Fitting a minibinder to a DUF4255 domain-containing protein

The chemical problem at this site is to cover a strip of hydrocarbon bordered by charge. The target's helical surface displays leucine, alanine and isoleucine among glutamate, arginine and lysine, so a binder has to bury greasy side chains without stranding charged ones. The structures and effects on binding described here all come from computation, not experiment.

The target, possibly one domain of a larger protein, is: MNRIALLEALRDYTKETVADLIMPTRQQKGDPEGGQRAADVHLMRLPDSSSATKKAPYIIHQLITGQDIQEPRQHVSSSVSIRSICCVYHPDEEEGALLLLNLMERLRIRLLKDVVIAGQFELDLEAGLETLIYPDDTAPYYAGELLSTWKLPAVEREVRQWL

The starting binder, 85 residues long, is: SKNEEVIKILENLLEEIEDAIEENDESISEKVYDEMFEIVKKYFEDEYSKEVYLAFIKKFRRKKKSLNHLKLLALSILDIVEMAN

A model of the two together, with the target as the first chain:
């Protein structure tokens, strides 16, 4: 089962994709000079669940569903759905909305272009790649999500039986 | 190629915006909006990106956003063009 490997590959892929999009952070007591960085990429949850807003900008990839199907005379077919939550901070509302769009579009466009990551995980475009921008008044934080479905490598258990 | 052409157009537009910011010359804003609109309309092949970026241009124009905001919008448009390449 390669679900964990997919999540780790997607984290590394996402980090590379967004590494040069430098975004504001909300300055807090003791913060280093700068007040800006690229988004952090996390799996399943934020490292400190006490305050998600302190961690913006971030992307979180969450495994939502997994499915293993064996049709007659076929290998097991495995797929997973992943929700990628994107959150940014910006003191200006219009700039914040644009920044969120830019972050999400970087990931969406590159996923649509590459389709396969880590040489083995294939984006299932027949299932679709859905974008949702959360419609709320959460200024100065802006959030949305991508929903993606992935095909996992087949298991080759039957090869050993032919000998 | 069209991608090399549009990248050059956007880079020249960004230089014009930066010069106007340094001179504190807001008079070019309408020209900048017209150019960004035509670039997105003509060169964006992805219908989702085209639709949302045209909406942002219209919104910024309606709200009379500053040259600094226009610079950010032009940079975002350039980023999308480069990412799609």
């Amino acid at each position: 089962m390669n679900r964990i490997a997919l999540l780790e590959a997607l984290r590394d892929y996402t980090k590379e994709t967004v590494a040069d999009l430098i975004m504001p952070t909300r300055q807090q007591k003791g913060d280093p000079e700068g007040g800006q960085r690229a988004a952090d990429v996390h799996l399943m949850r934020l490292p400190d669940s006490s305050s998600a807003t302190k961690k913006a900008p971030y992307i979180i990839h969450q495994l939502i569903t997994g499915q293993d199907i064996q049709e007659p005379r076929q290998h097991v077919s495995s797929s997973v759905s992943i929700r990628s939550i994107c959150c940014v901070y910006h003191p200006d509302e219009e700039e914040g909305a644009l920044l969120l769009l830019n972050l999400m579009e970087r990931l969406r466009i590159r996923l649509l272009k590459d389709v396969v990551i880590a040489g083995q995980f294939e984006l299932d475009l027949e299932a679709g790649l859905e974008t949702l921008i959360y419609p709320d008044d959460t200024a100065p934080y802006y959030a949305g999500e991508l929903l993606s479905t992935w095909k996992l490598p087949a298991v080759e258990r039957e090869v050993r039986q032919w000998l | 190629s069209k991608n090399e052409e549009v990248i050059k157009i956007l880079e020249n537009l960004l230089e014009e915006i930066e010069d106007a910011i340094e001179e504190n010359d807001e008079s070019i804003s309408e020209k900048v909006y017209d150019e960004m609109f035509e670039i997105v309309k003509k060169y964006f092949e992805d219908e989702y990106s085209k639709e949302v970026y045209l909406a942002f241009i219209k919104k910024f124009r309606r709200k009379k956003k500053s040259l600094n905001h226009l610079k950010l919008l032009a940079l975002s448009i350039l980023d999308i063009v480069e990412m799609a390449n």

The binder meets the target mainly through its third and fourth helices. Each step mutates the baseline, the best design so far, and is compared with it.

1. For M83N, the predicted outcome is a large loss of affinity, and the baseline stays. The binder's Met83, on helix 4, lies against the target's Arg106, Ile109 and Arg110. With asparagine, no reliable complex emerges. This shorter side chain may fail to reach that patch, and it is also a poor helix former.

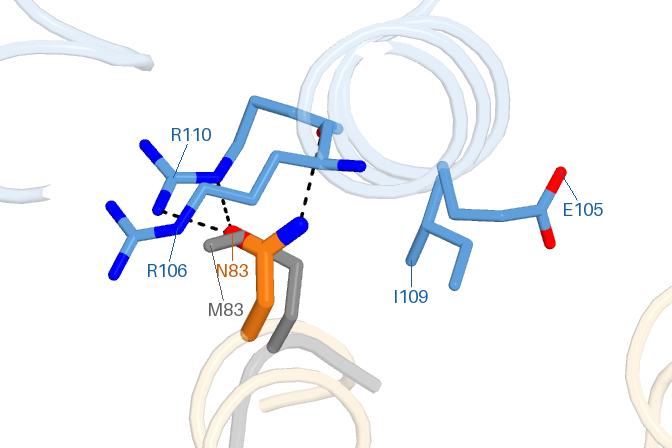
M83N near target Arg106, Ile109 and Arg110, with the old side chain gray, the new one orange and target residues blue. Each close-up shows one of several predicted models, with close polar atoms joined by dashes; a bond that most other predictions lack is treated as absent in the text.

2. With K8E+F60Y, the complex is expected to form more readily, and both mutations enter the baseline. Binder position 8, on helix 1, makes no lasting target contact either way. On helix 3, Tyr60 keeps phenylalanine's packing against target Glu94 and adds hydrogen bonds to that residue's backbone and to Glu95. The binder's His69 moves its hydrogen bond from Glu95 to Asp92. The new hydroxyl is a plausible contributor, but neither mutation is tested alone.

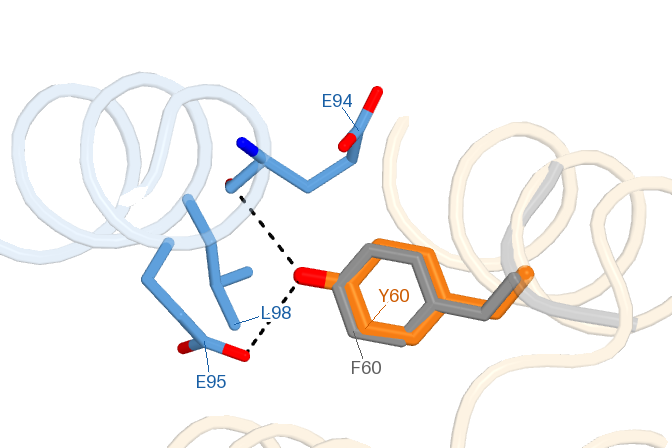
F60Y beside target Glu94, Glu95 and Leu98.

3. After F56L, the binder shows a large predicted loss in affinity relative to the baseline, and the mutation is discarded. The binder's Phe56, on helix 3, covers target Ala97, Leu98 and Leu101, and the leucine variant has no dependable placement. Leucine is also hydrophobic, so the patch probably needs the ring's breadth and reach.

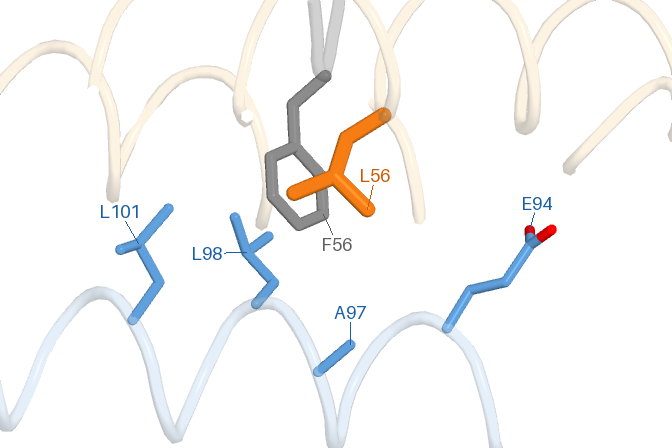
F56L facing target Ala97, Leu98 and Leu101.

4. The K65L+M83Q variant is a keeper, modelled to bind better. In the binder's loop, Leu65 still rests on target Glu94 but gives up lysine's salt bridge. Gln83 touches only Arg106, while binder Ile80 regains a contact with Glu105 lost in step 2. These contacts do not readily explain the gain, and credit cannot be divided. Glutamine is longer than asparagine and better suited to a helix, which may account for the contrast with step 1.

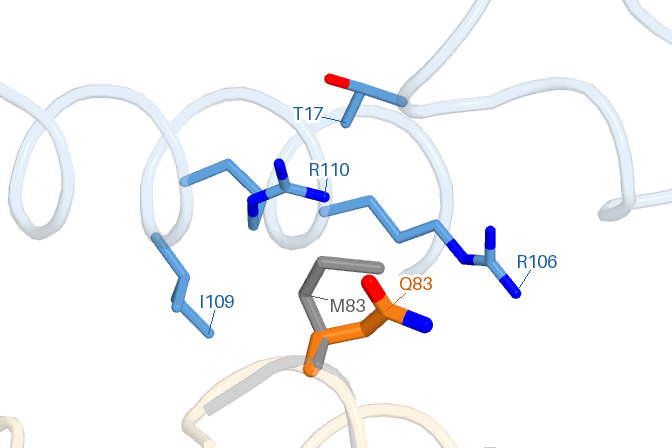
M83Q near target Arg106, Ile109 and Arg110.

5. Variant L73M gives a predicted affinity loss and is set aside. Both leucine and methionine at this position on the binder's helix 4 lie against target Leu98, so the contacts offer no explanation. Perhaps compact, branched leucine fits more snugly, or costs less to immobilize.

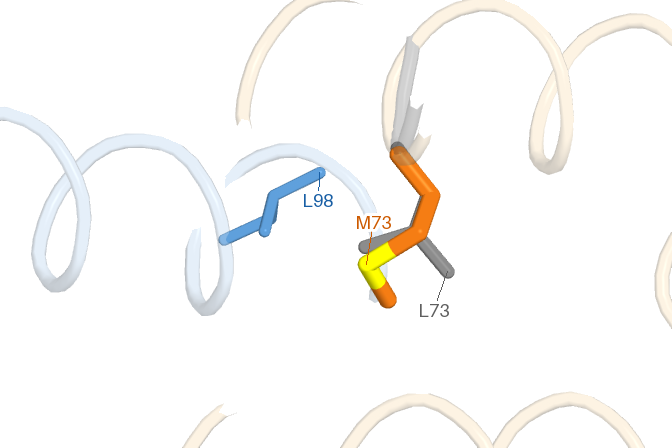
L73M next to target Leu98.

6. For Y48K+L73F, the computed outcome is a large loss of affinity, and neither is kept. In the baseline, the binder's Tyr48, on helix 3, packs against target Glu105, Arg108 and Thr131, and Leu73 meets Leu98. The variant finds no convincing binding position. Lysine could be repelled by Arg108, and phenylalanine could crowd Leu98; either or both may be responsible.

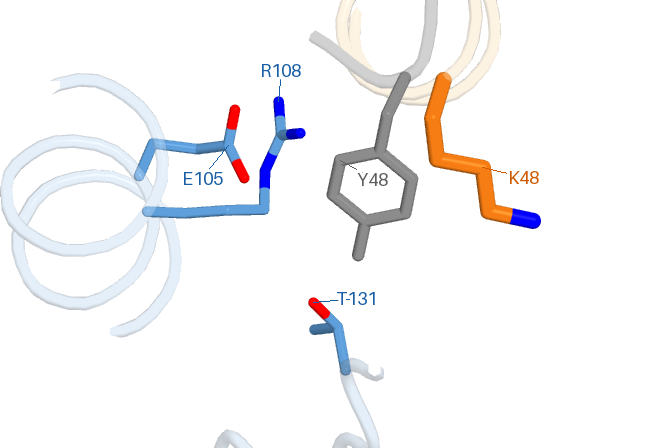
Y48K laid onto the earlier design's pose, with target Glu105, Arg108 and Thr131.

7. If the binder undergoes Y60W, the complex is predicted to form more readily, so this becomes the baseline. Binder Tyr60 packs against target Glu94 and hydrogen-bonds to its backbone. Trp60 also packs against and hydrogen-bonds to Glu94, and additionally reaches Leu98. The indole seems to suit this boundary, offering an NH to the acid and a broad face to the leucine.

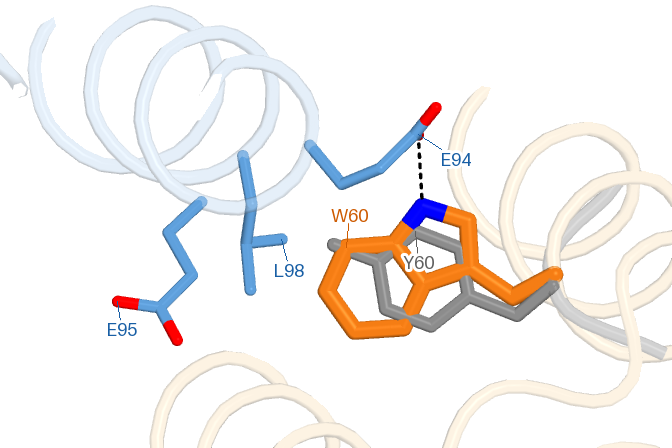
Y60W beside target Glu94, Glu95 and Leu98.

8. After S49W+L65Y, modelled affinity falls far below the baseline, which stands. The binder's Ser49, on helix 3, hydrogen-bonds to target Glu105 and Arg108, and Leu65 leans on Glu94. The variant yields no trustworthy complex. Tryptophan probably overfills the space where serine sits, although Tyr65 may share the blame.

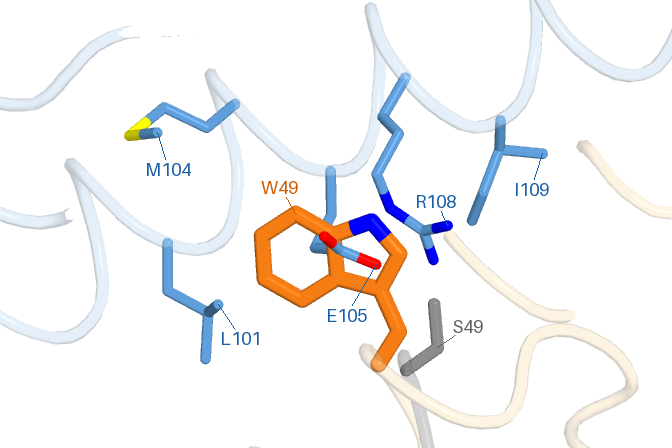
S49W laid onto the earlier design's pose, near target Leu101, Glu105 and Arg108.

9. The D46G+Y48H variant is dropped, as it is predicted to bind far worse. The binder's Asp46, in a loop, forms a salt bridge with target Arg108 despite lying near the like charge of Glu105. Glycine cannot make that bridge and may loosen the loop, while histidine offers Glu105, Arg108 and Thr131 a smaller ring than tyrosine. No clear binding position remains to show which matters more.

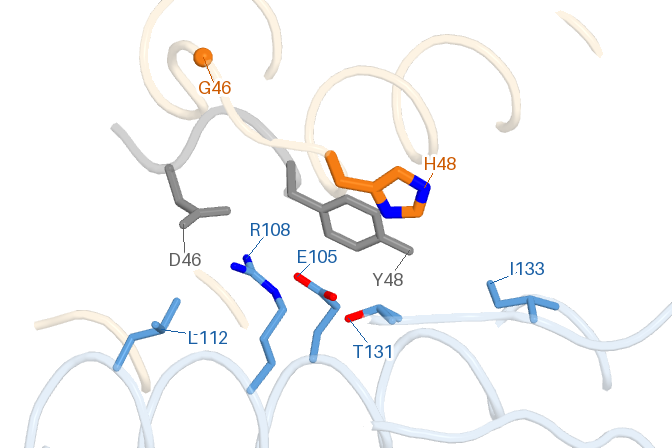
D46G+Y48H near target Glu105, Arg108 and Thr131.

10. Variant Y53R+W60S brings a large predicted affinity loss and is rejected. Two aromatic residues leave the binder's helix 3: Tyr53, which covers target Leu101, and Trp60, which spans Glu94 and Leu98. The complex becomes too uncertain to inspect. Placing a charge by one leucine and uncovering another could each be costly.

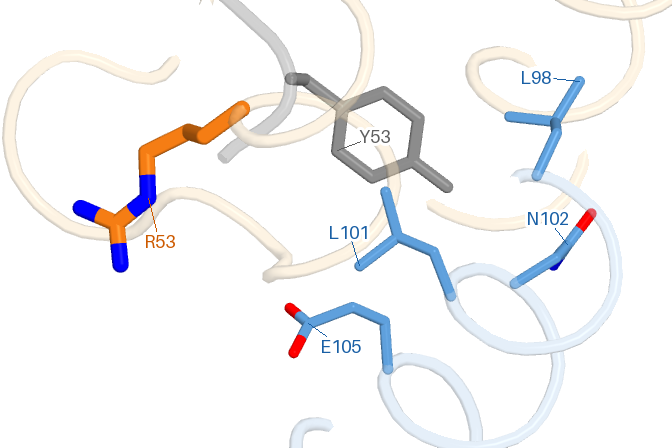
Y53R laid onto the earlier design's pose, near target Leu98, Leu101 and Glu105.

11. For W60Y+I80V, the predicted outcome is a loss of affinity, leaving the baseline unchanged. Binder Tyr60 holds on to target Glu94 but no longer reaches Leu98. On helix 4, Val80 keeps isoleucine's contact with Ile109 but loses Glu105, and binder Ser76 loses its hydrogen bond to Asn102. Undoing step 7 could by itself explain the decline, so valine's share is unknown.

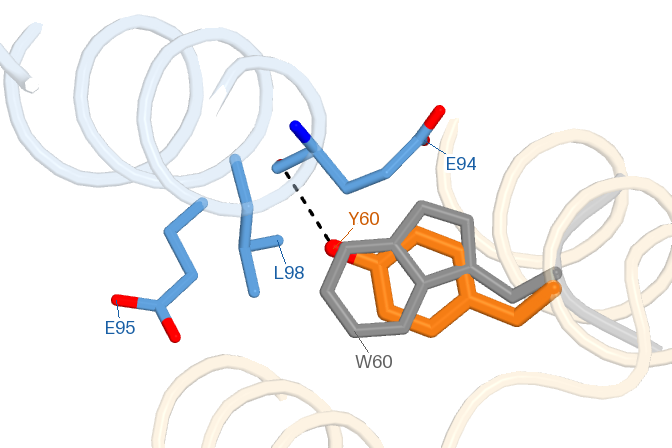
W60Y beside target Glu94, Glu95 and Leu98.

12. With S49E+K59N, the complex is expected to form far less readily, and neither mutation is retained. In the baseline, binder Ser49 bonds to target Glu105 and Arg108, and Lys59, further along helix 3, forms a salt bridge with Glu94. The variant cannot be placed reliably. Glutamate may crowd the site and repel Glu105, while neutral asparagine cannot keep the bridge.

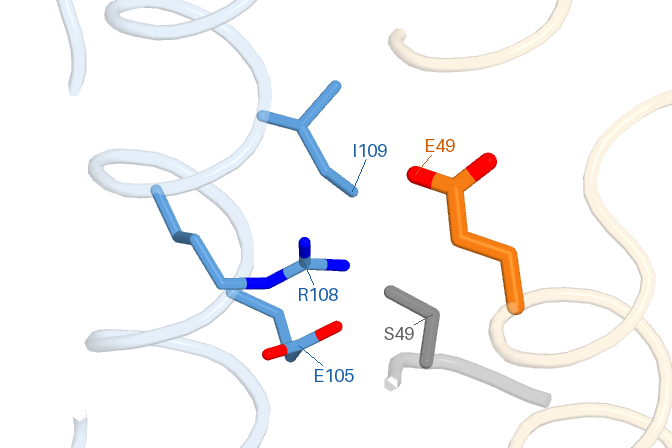
S49E facing target Glu105, Arg108 and Ile109.

13. After F56I+L73M, the binder shows a computed loss in affinity, so the baseline holds. Binder Ile56 only grazes target Leu101, where phenylalanine covers Ala97, Leu98 and Leu101. Met73 still meets Leu98, and binder Tyr53 now does too. The thinner coverage agrees with step 3, but L73M is unfavorable alone in step 5, so the loss cannot be assigned to isoleucine.

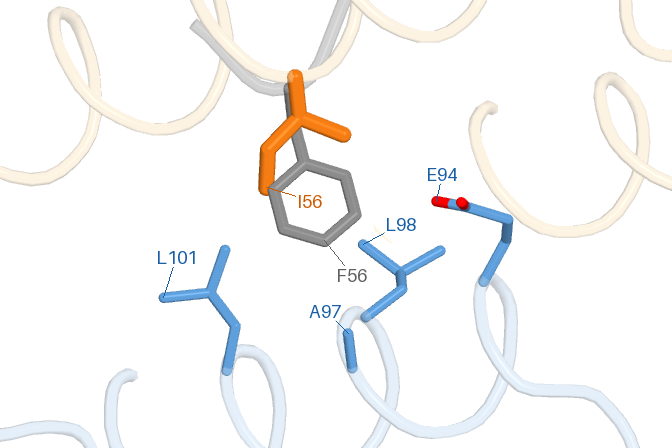
F56I facing target Ala97, Leu98 and Leu101.

14. The Y48Q variant is dropped, being modelled to bind worse. Binder Gln48 still lies against target Arg108 and makes a hydrogen bond to Thr131, but it loses tyrosine's packing on Glu105 and Thr131. The new bond apparently does not repay the loss of a flat ring lying across these side chains.

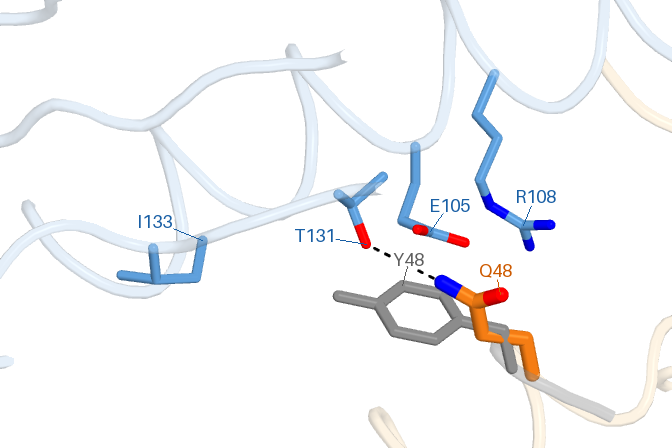
Y48Q among target Glu105, Arg108, Thr131 and Ile133.

15. Variant L72V gives a predicted affinity gain and becomes the baseline. On the binder's helix 4, valine rests against target Glu95 just as leucine does. The differences appear elsewhere: binder Tyr53 now reaches Leu98, and His69 packs against Asp92. A smaller side chain may let the binder settle closer.

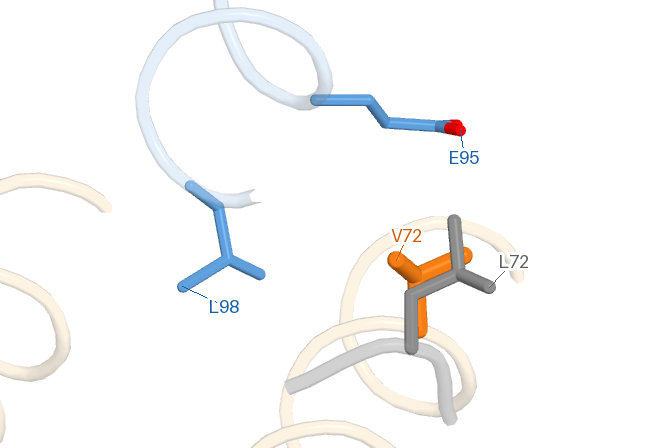
L72V next to target Glu95 and Leu98.

16. For Y48H+Q83H, the predicted outcome is essentially no change in affinity, and the baseline stays. Binder His48 touches only target Arg108, while His83 keeps glutamine's contact with Arg106. Elsewhere, binder Glu45 gains a salt bridge to Lys113, Asp46 meets Ile109 and Trp60 meets Glu95, but Ser49 loses its bond to Arg108 and Ile80 leaves Ile109. These shifts may cancel. Histidine's acceptance at position 48 casts suspicion on D46G in step 9, although the backgrounds differ.

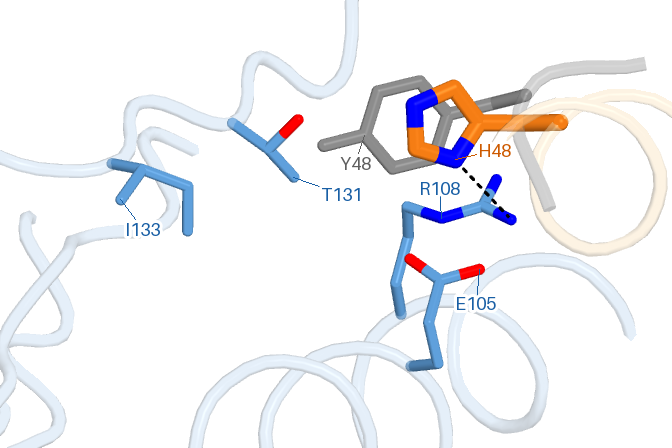
Y48H among target Glu105, Arg108, Thr131 and Ile133.

The best design is the one from step 15. It carries K8E+F60W+K65L+L72V+M83Q, has a confidently modelled interface, and is predicted to bind far better than the start.

Its sequence is: SKNEEVIEILENLLEEIEDAIEENDESISEKVYDEMFEIVKKYFEDEYSKEVYLAFIKKWRRKKLSLNHLKVLALSILDIVEQAN

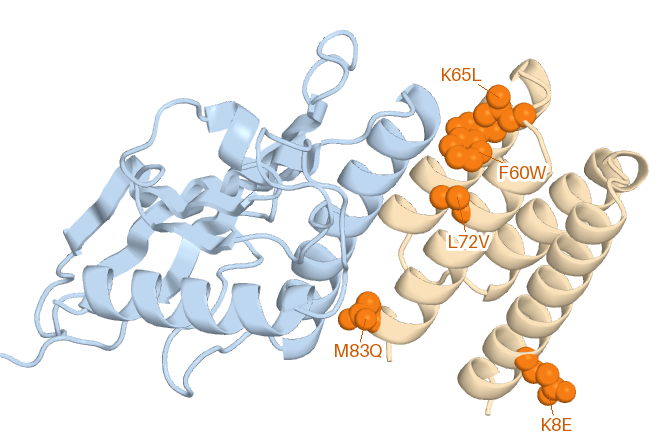
The final complex, with the target pale blue, the binder pale orange and side chains that differ from the start as orange spheres.

The predictions favor broad coverage of the target's Ala97, Leu98 and Leu101. Binder Phe56 is central, supported by Val52, Tyr53 and Leu73, while Trp60 links this hydrophobic strip to Glu94. Near the target's acidic Asp92, Glu94 and Glu95, they favor valine over leucine at binder position 72, with His69 and Lys63 supplying polar partners.

Around target Glu105 and Arg108, the favored arrangement is a ring at binder position 48, preferably tyrosine, a small hydrogen-bonding Ser49 and an acidic Asp46, though those last two are only ever changed in combination. Binder Ser76 and Asp79 bond to target Asn102, and Asp79 also pairs with Arg106, but neither is varied. Ile80 covers target Ile109, and position 83 accepts polar glutamine or histidine against Arg106.

The predictions argue most directly against leucine at binder position 56, asparagine at 83, methionine at 73 and glutamine at 48. With less certainty, they discourage bulk or negative charge at 49, removing the acid at 46, and trading the aromatic rings at 48, 53 and 60 for charged or very small side chains.